# Mutational analysis of a nanobody against a cupin domain protein

The target was a cupin domain protein from Eubacteriales.

Target sequence: MNLNNNDIIKVANIDNIDEGKEIIAMNKKFKTICFVFDVGKGLPNHTHNGYASVLVYDGSVSLEFVNGEKYELNKGDFMPFDARIEHNVIARSKSKVLVTISESLAE

Starting nanobody, numbered sequentially rather than by an antibody scheme: QVQLVESGGGLVQAGGSLRLSCAASRRSDIEIDEAWFRQAPGKEREFVAKIGYLDGSTTYGDSVKGRFTISRDKGKNTVYLQMDSLKPEDTAVYYCAANIDFLNIVEAEFYDYWGQGTQVTVSS

Predicted structure:
Amino acid sequence: MNLNNNDIIKVANIDNIDEGKEIIAMNKKFKTICFVFDVGKGLPNHTHNGYASVLVYDGSVSLEFVNGEKYELNKGDFMPFDARIEHNVIARSKSKVLVTISESLAE
Amino acid sequence: QVQLVESGGGLVQAGGSLRLSCAASRRSDIEIDEAWFRQAPGKEREFVAKIGYLDGSTTYGDSVKGRFTISRDKGKNTVYLQMDSLKPEDTAVYYCAANIDFLNIVEAEFYDYWGQGTQVTVSS
């Protein structure tokens, strides 16, 4: 079976992504987006119906959940989480982050 | 590449109903989340409703919750906004918008594709 033409199957160099957002992986099971955030910017409160992860490629961010839990992430940190819980991601410094979202793995 | 075309706007009396349509033209297999926004004269663009592609989940702005219903006909690549119990404050240009990142985000700045808009006018 041939690959889906809308799937992204190619090498991405995160160093070459300088602003905004770029979808670097996309298929029927998961999507990965690279975001570049200036200090104080980020993803406002939101949900996704599944699990997600954040990898801080450069810079630093905070991840805060509606239940009050807050995580401070620095370059190289990888954090998986249940994205169904409302949360935000806010840059504490100029940052590049990789966000992967996927279907729920169980149930 | 996604192209969005709204239709169904018009003039309606308060308390009436109207259904807007958003037809999406896209490359095969590109999955999109679709939303409606509106903008009244002199006001900022306001989130109205969103429907998720994968799970069909819906989110509504507080000002329209319980009166508006968003739905999708996947066979026609069309999303509908059923607007019931219309009020004069619902008067606005209504925009269809889409993103492909699947983050359930309601802020307009995160939508990359927009239609031209359709006018809805609700008279008393």
């Amino acid at each position: 079976m041939n690959l889906n033409n809308n799937d992204i199957i190619k090498v991405a160099n995160i160093d070459n992504i300088d602003e905004g957002k770029e979808i670097i992986a996309m298929n029927k099971k998961f999507k990965t987006i690279c975001f570049v955030f200036d200090v104080g910017k980020g993803l406002p409160n939101h949900t996704h119906n599944g699990y997600a992860s954040v990898l801080v490629y450069d810079g630093s961010v905070s991840l805060e959940f509606v239940n009050g839990e807050k995580y401070e992430l620095n370059k190289g940190d990888f954090m998986p989480f249940d994205a169904r819980i409302e949360h935000n991601v806010i840059a504490r410094s100029k940052s590049k982050v990789l966000v992967t979202i996927s279907e729920s793995l169980a149930e | 590449q996604v192209q969005l075309v709204e239709s169904g706007g018009g003039l309606v009396q308060a308390g009436g109903s109207l259904r807007l349509s958003c037809a999406a033209s896209r490359r095969s297999d590109i999955e999109i989340d679709e939303a409606w926004f509106r903008q009244a004269p002199g006001k900022e663009r306001e989130f109205v409703a969103k429907i998720g592609y994968l799970d069909g989940s819906t989110t509504y702005g507080d000002s329209v919750k319980g009166r508006f219903t968003i739905s999708r006909d996947k066979g026609k690549n069309t999303v509908y906004l059923q607007m019931d119990s219309l009020k004069p404050e619902d008067t606005a240009v209504y925009y269809c918008a889409a993103n492909i990142d699947f983050l359930n985000i309601v802020e307009a700045e995160f939508y990359d594709y927009w239609g031209q808009g359709t006018q809805v006018t609700v008279s008393s």

All structures and effects on binding were computed, so they are plausible estimates rather than measurements.

1. The first design mutated Asp101 to Lys and Asn104 to Val in the binder's CDR3. Asp101 had formed a salt bridge with target Lys21 and touched Ile33, while Asn104 hydrogen-bonded to target Thr47. The pair was predicted to be deleterious, leaving the starting nanobody as the incumbent. No reliable binding mode emerged, possibly because the new lysine repelled target Lys21.

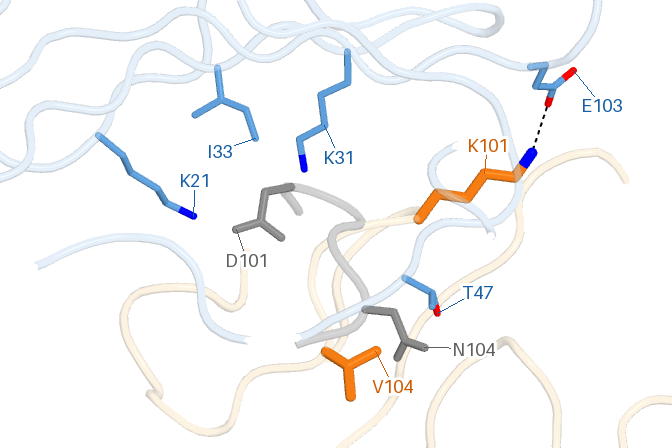
Asp101 to Lys and Asn104 to Val, with old side chains gray, new ones orange, and target residues including Lys21 and Thr47 blue. Each close-up shows one of several predicted models, with close polar atoms joined by dashes; a bond that most other predictions lack is treated as absent in the text.

2. In CDR3, Ile100 to Arg and Phe102 to Ser replaced side chains resting on target Ile23 and Lys31, respectively. These mutations were expected to help and were carried forward. Arg100 left Ile23 but kept its backbone hydrogen bond to Lys31, to which Ser102 now also bonded. A small hydroxyl group may have suited that lysine better than an aromatic ring, although neither mutation was tested alone.

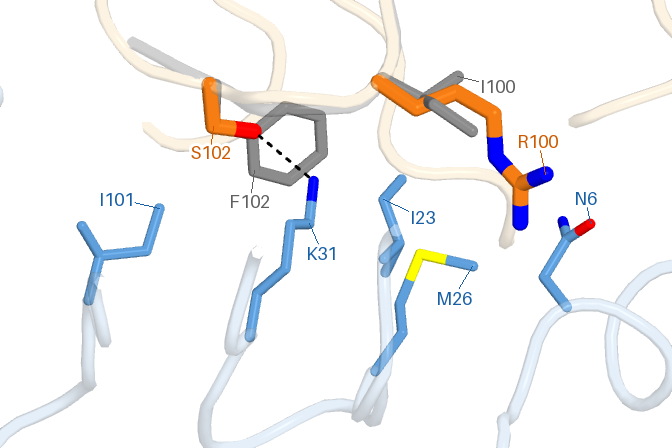
Ile100 to Arg and Phe102 to Ser beside target Ile23, Met26 and Lys31.

3. Leu54 to Arg altered a CDR2 residue with no lasting contact, and Asn104 to Gln a CDR3 residue bonded to the backbone of target Thr47. Predicted to be beneficial, both entered the incumbent. Arg54 formed a salt bridge with target Glu103 and a hydrogen bond to the Lys28 backbone, while Gln104 bonded to and lay against Thr47. Arginine's reach and charge plausibly brought CDR2 into the interface.

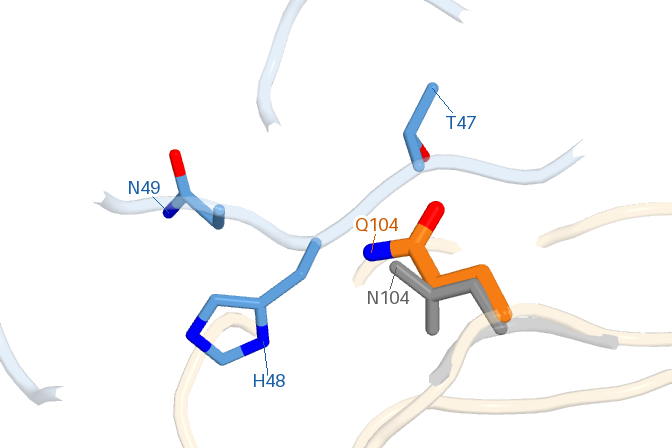
Asn104 to Gln near target Thr47, His48 and Asn49.

4. The next design combined Ile30 to Leu in CDR1 with Ile105 to Leu in CDR3. The former isoleucine had touched target Asn6, the latter Pro44 and His46. The combination was expected to hurt severely. The nanobody could not be placed with confidence, and the contacts did not explain so large an effect from such conservative mutations.

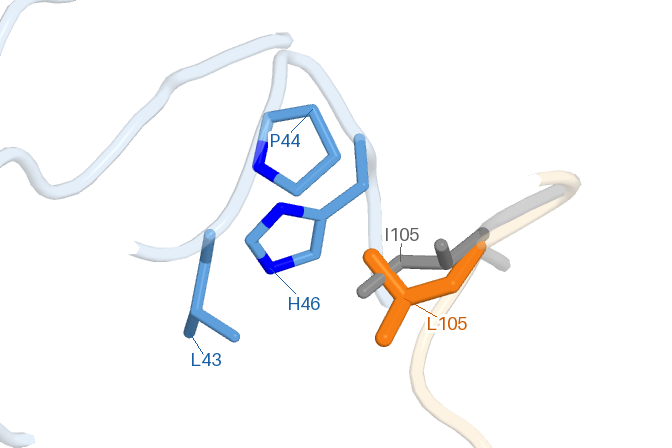
Ile105 to Leu, overlaid on the incumbent's pose, with target Leu43, Pro44 and His46.

5. Asp29 to Trp enlarged a CDR1 residue lacking a steady partner, while Gln104 to His changed the CDR3 contact with target Thr47. The prediction was deleterious. Trp29 bonded through its backbone to target Asn6 and His104 to Thr47, but binder Ile105 lost target Pro44. The bulkier rings may have disturbed nearby packing despite the added hydrogen bonds.

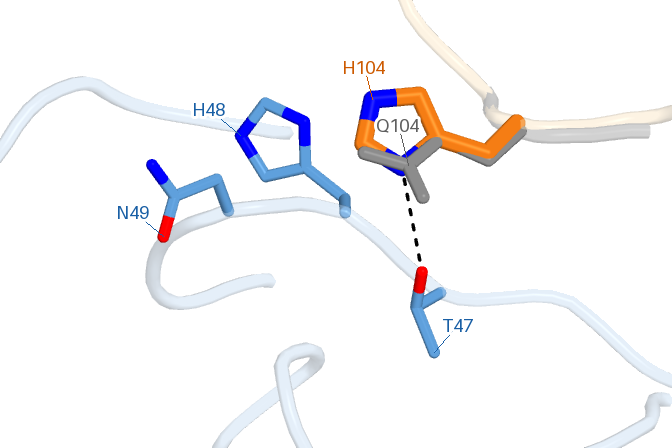
Gln104 to His beside target Thr47, His48 and Asn49.

6. Arg100 to Lys and Asp101 to Gly changed neighbors in CDR3. The arginine had contacted target Met26 and Lys31, and the aspartate Lys21 and Ile33. This design was predicted to be strongly deleterious and gave no dependable complex. Glycine removed the charge that paired with Lys21 and probably loosened the loop.

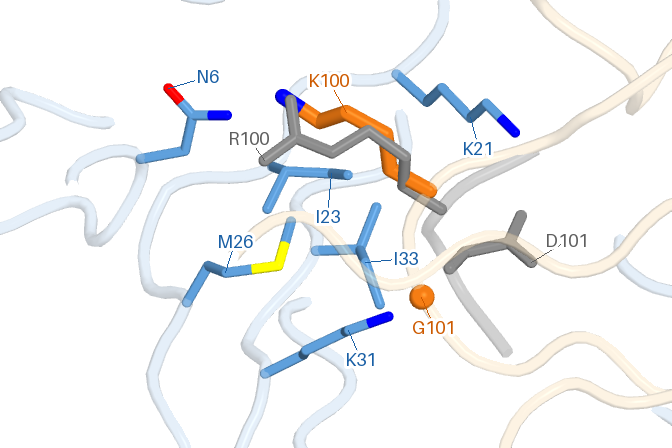
Arg100 to Lys and Asp101 to Gly, overlaid on the incumbent's pose, with target Lys21, Met26 and Ile33.

7. Arg54 to Gln in CDR2 and Asp112 to Glu in CDR3 altered the salt-bridge partners of target Glu103 and Lys21, respectively. Together they were expected to hurt greatly, and the binding mode became uncertain. Either the lost positive charge or the longer acidic side chain could have been responsible.

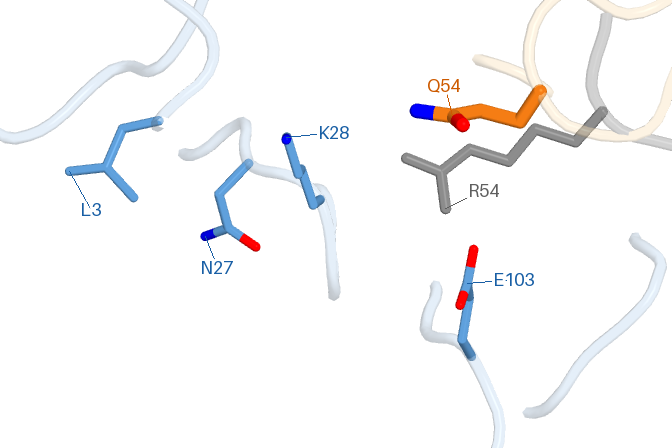
Arg54 to Gln near target Asn27, Lys28 and Glu103.

8. Glu31 to Lys reversed a CDR1 charge that grazed target Lys31. It came with Phe110 to Tyr, at a CDR3 residue that covered target Leu43 and Pro44 and bonded through its backbone to Lys21. A strongly deleterious effect was predicted, with no credible pose. Repulsion between lysines was one possible cause, and a hydroxyl on a nonpolar patch another.

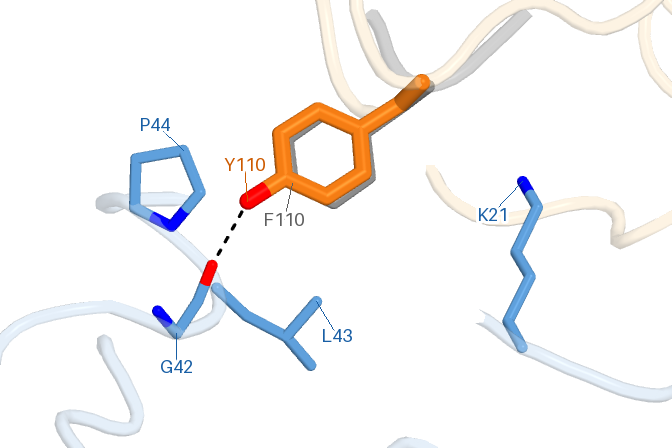
Phe110 to Tyr with target Lys21, Leu43 and Pro44.

9. Arg54 to Leu reverted the CDR2 residue engaging target Lys28 and Glu103, and Glu107 to Asn shortened a CDR3 residue lying on target Pro44. The mutations were expected to hurt. Asn107 still reached Pro44, but Leu54 had no stable partner, and binder Ile30, Arg100 and Ile105 each lost packing. Release of the CDR2 attachment seemed the likelier cause.

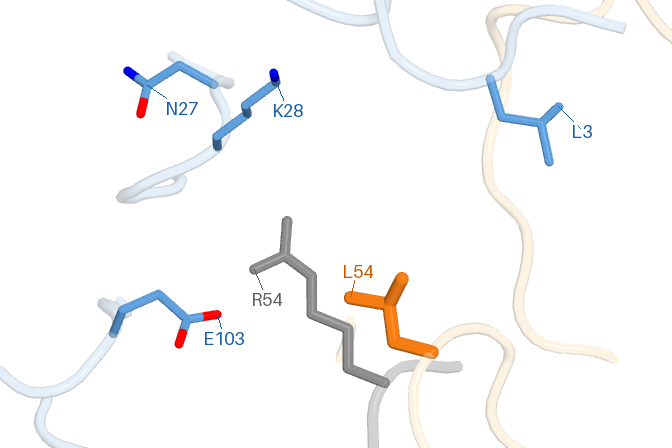
Arg54 to Leu near target Asn27, Lys28 and Glu103.

10. Glu31 to Met in CDR1 accompanied Leu103 to His in CDR3. The glutamate had only brushed target Lys31, whereas the leucine sat among target Phe35, Leu43, His46 and Ile101. The result was predicted to be highly deleterious. No trustworthy arrangement was found, perhaps because a polar imidazole suited this largely hydrophobic pocket poorly.

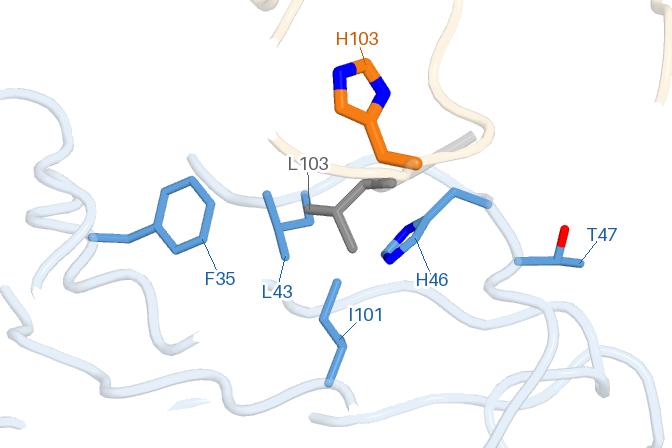
Leu103 to His, overlaid on the incumbent's pose, among target Phe35, Leu43, His46 and Ile101.

11. CDR3 next received Ser102 to Gly, Gln104 to Asn, Ile105 to Leu and Glu107 to Gln. Ser102 had bonded to target Lys31 and His48, and Gln104 to Thr47; Ile105 and Glu107 lay on target Pro44, the former also on His46. The set was predicted to be beneficial and became the incumbent. Leu105 and Gln107 preserved the packing, while Gly102 and Asn104 made only glancing contacts. Binder Asp29 and Glu31 gained hydrogen bonds to target Asn5 and Asn6, although Arg54 lost its salt bridge. A more pliable CDR3 may have let CDR1 settle closer.

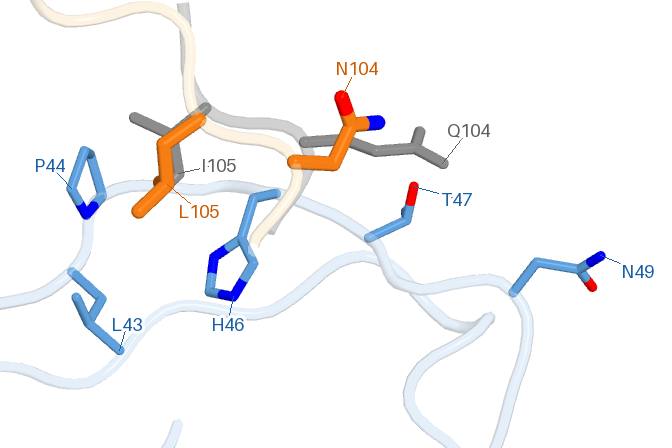
Gln104 to Asn and Ile105 to Leu beside target Pro44, His46 and Thr47.

12. Arg54 to Gln was paired with Asp101 to Thr. The CDR2 arginine had bonded to the backbone of target Asn27, near the like charge of Lys31, and the CDR3 aspartate had paired with target Lys21. This design was expected to hurt substantially. Gln54 bonded to target Glu103, Thr101 merely touched Lys21 and Ile33, and CDR1 lost its bonds to Asn5 and Asn6. Neutral packing apparently could not replace the salt bridge, though Gln54 may have contributed.

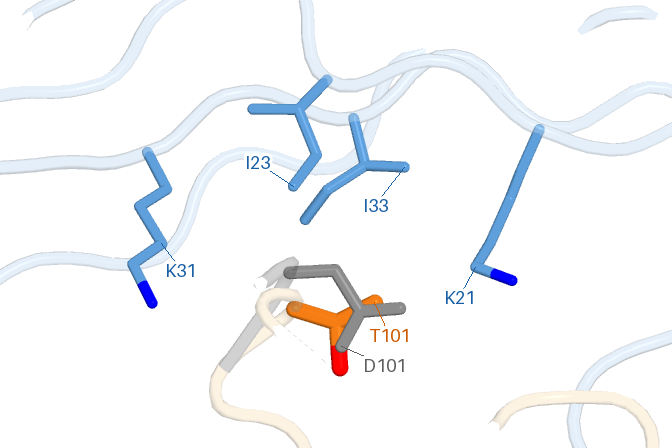
Asp101 to Thr with target Lys21, Ile23 and Ile33.

13. Arg54 to Tyr in CDR2 joined Asn99 to Ser, Arg100 to Leu and Asn104 to Asp in CDR3. Arg54 had bonded to target Asn27 and Arg100 had contacted Met26 and Lys31, while both asparagines only skimmed the target. The prediction was strongly deleterious. Tyr54 scarcely reached target Glu103, Leu100 exchanged Met26 for Ile23, and CDR1 again lost its bonds to Asn5 and Asn6. Since Ser99 and Asp104 stayed peripheral, removing the arginines probably mattered more.

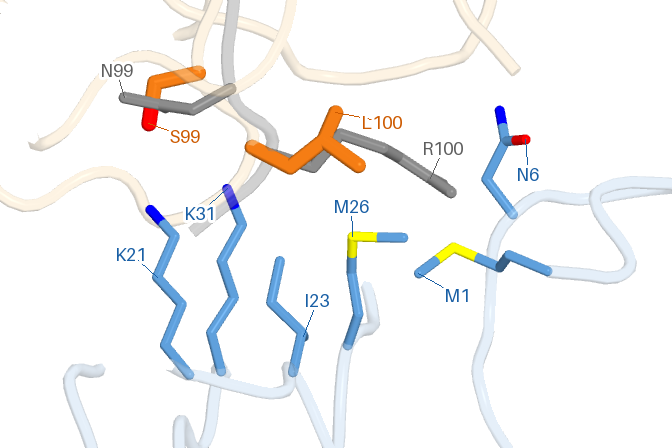
Asn99 to Ser and Arg100 to Leu near target Lys21, Ile23 and Met26.

14. Glu31 to Asn in CDR1 was combined with Phe110 to Tyr in CDR3. By now Glu31 contacted target Asn6 and Met26 and formed a salt bridge with Lys31, while Phe110 still covered target Leu43 and Pro44. The pair was expected to hurt markedly, and no convincing complex formed. As in design 8, the lost carboxylate could not be separated from the added hydroxyl.

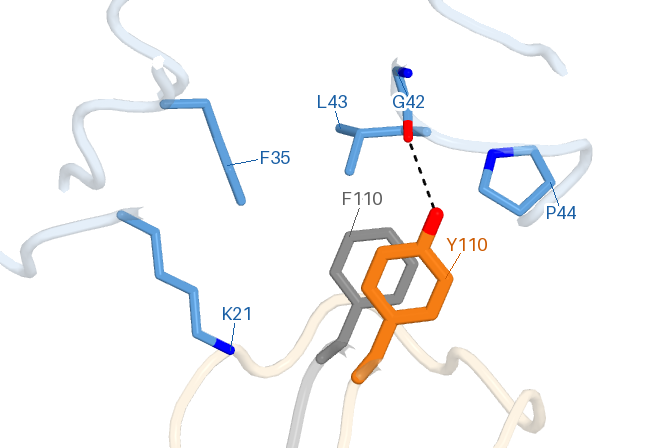
Phe110 to Tyr beside target Phe35, Leu43 and Pro44.

15. Gly52 to Met changed a CDR2 position without a steady contact, and Leu103 to Ile reshaped the CDR3 side chain against target Phe35, Leu43 and Ile101. These mutations were predicted to be beneficial and were retained. Ile103 settled on target Ile33 and Ile101, Met52 found no partner, and binder Asp29 lost its bond to target Asn5. Isoleucine's branching may have fitted the pocket better, although an indirect effect of methionine remained possible.

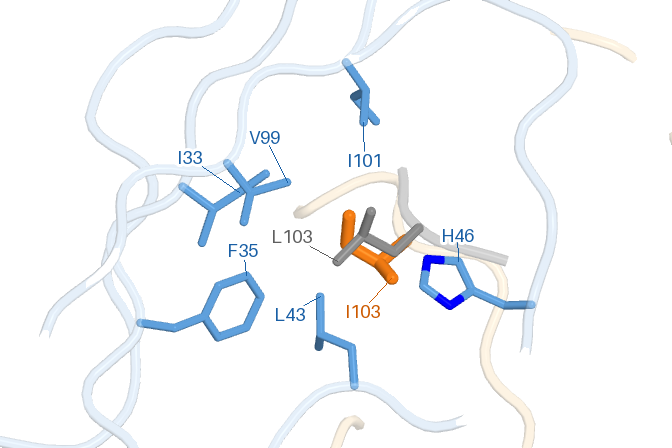
Leu103 to Ile among target Ile33, Phe35, Leu43 and Ile101.

16. Ile32 to Tyr affected a CDR1 residue with no persistent contact, and Asp55 to Gly a CDR2 residue lightly touching target Asn49 and Ser104. The design was expected to hurt. Neither new residue engaged the target; binder Arg54 gained a backbone bond to Ser104, but Arg100 lost a hydrogen bond to target Asn6. Altered loop shape was a possible explanation.

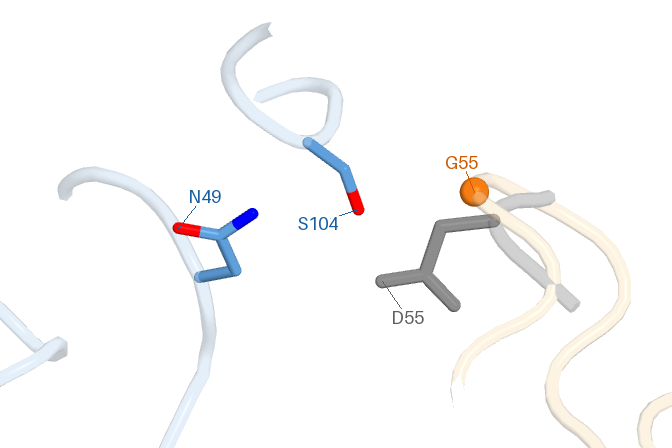
Asp55 to Gly near target Asn49 and Ser104.

17. Ser28 to Thr and Ile30 to Leu both lay in CDR1, where the serine had no regular partner and the isoleucine grazed target Asn6. They were predicted to be neutral, so the incumbent stood. Their contacts were unchanged, suggesting that this edge of the interface tolerated conservative mutations.

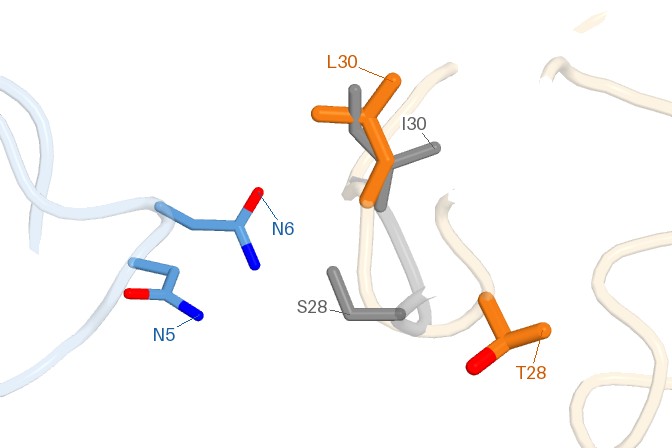
Ser28 to Thr and Ile30 to Leu beside target Asn5 and Asn6.

Design 15 was the best overall and was predicted to be far better than the starting nanobody, with moderate confidence in its interface. It accumulated the mutations of designs 2, 3, 11 and 15, carrying Met52, Arg54, Arg100, Gly102, Ile103, Leu105 and Gln107, with position 104 back at Asn.

Final sequence: QVQLVESGGGLVQAGGSLRLSCAASRRSDIEIDEAWFRQAPGKEREFVAKIMYRDGSTTYGDSVKGRFTISRDKGKNTVYLQMDSLKPEDTAVYYCAANRDGINLVQAEFYDYWGQGTQVTVSS

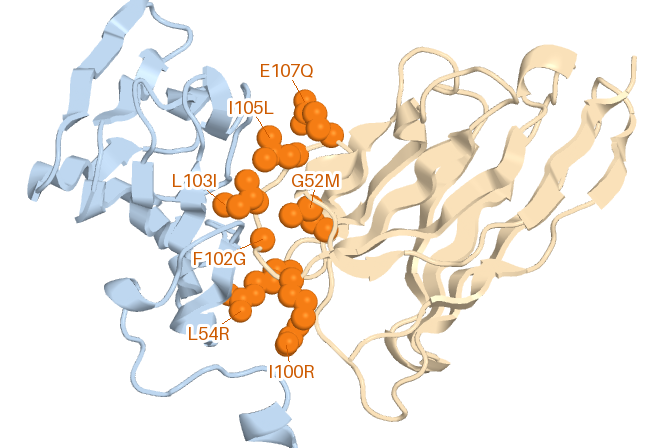
The final complex, with the target pale blue, the binder pale orange and side chains differing from the start as orange spheres.

The predictions favored a nonpolar CDR3 surface flanked by acidic residues. Binder Ile103 met target Ile33 and Ile101, while Leu105, Gln107 and Phe110 covered the target patch of Leu43, Pro44 and His46. Binder Asp101 and Asp112 paired with target Lys21, and binder Glu31 with target Lys31. Arginines were favored at binder positions 54 and 100, where they hydrogen-bonded to target Asn27 and Asn6, as was a small residue at 102. Because mutations always came in groups, these individual preferences remained inferences. With that reservation, the predictions argued against removing the binder's acids at 31 and 101, replacing either arginine, lengthening Asp112, or adding polarity at 103 or 110.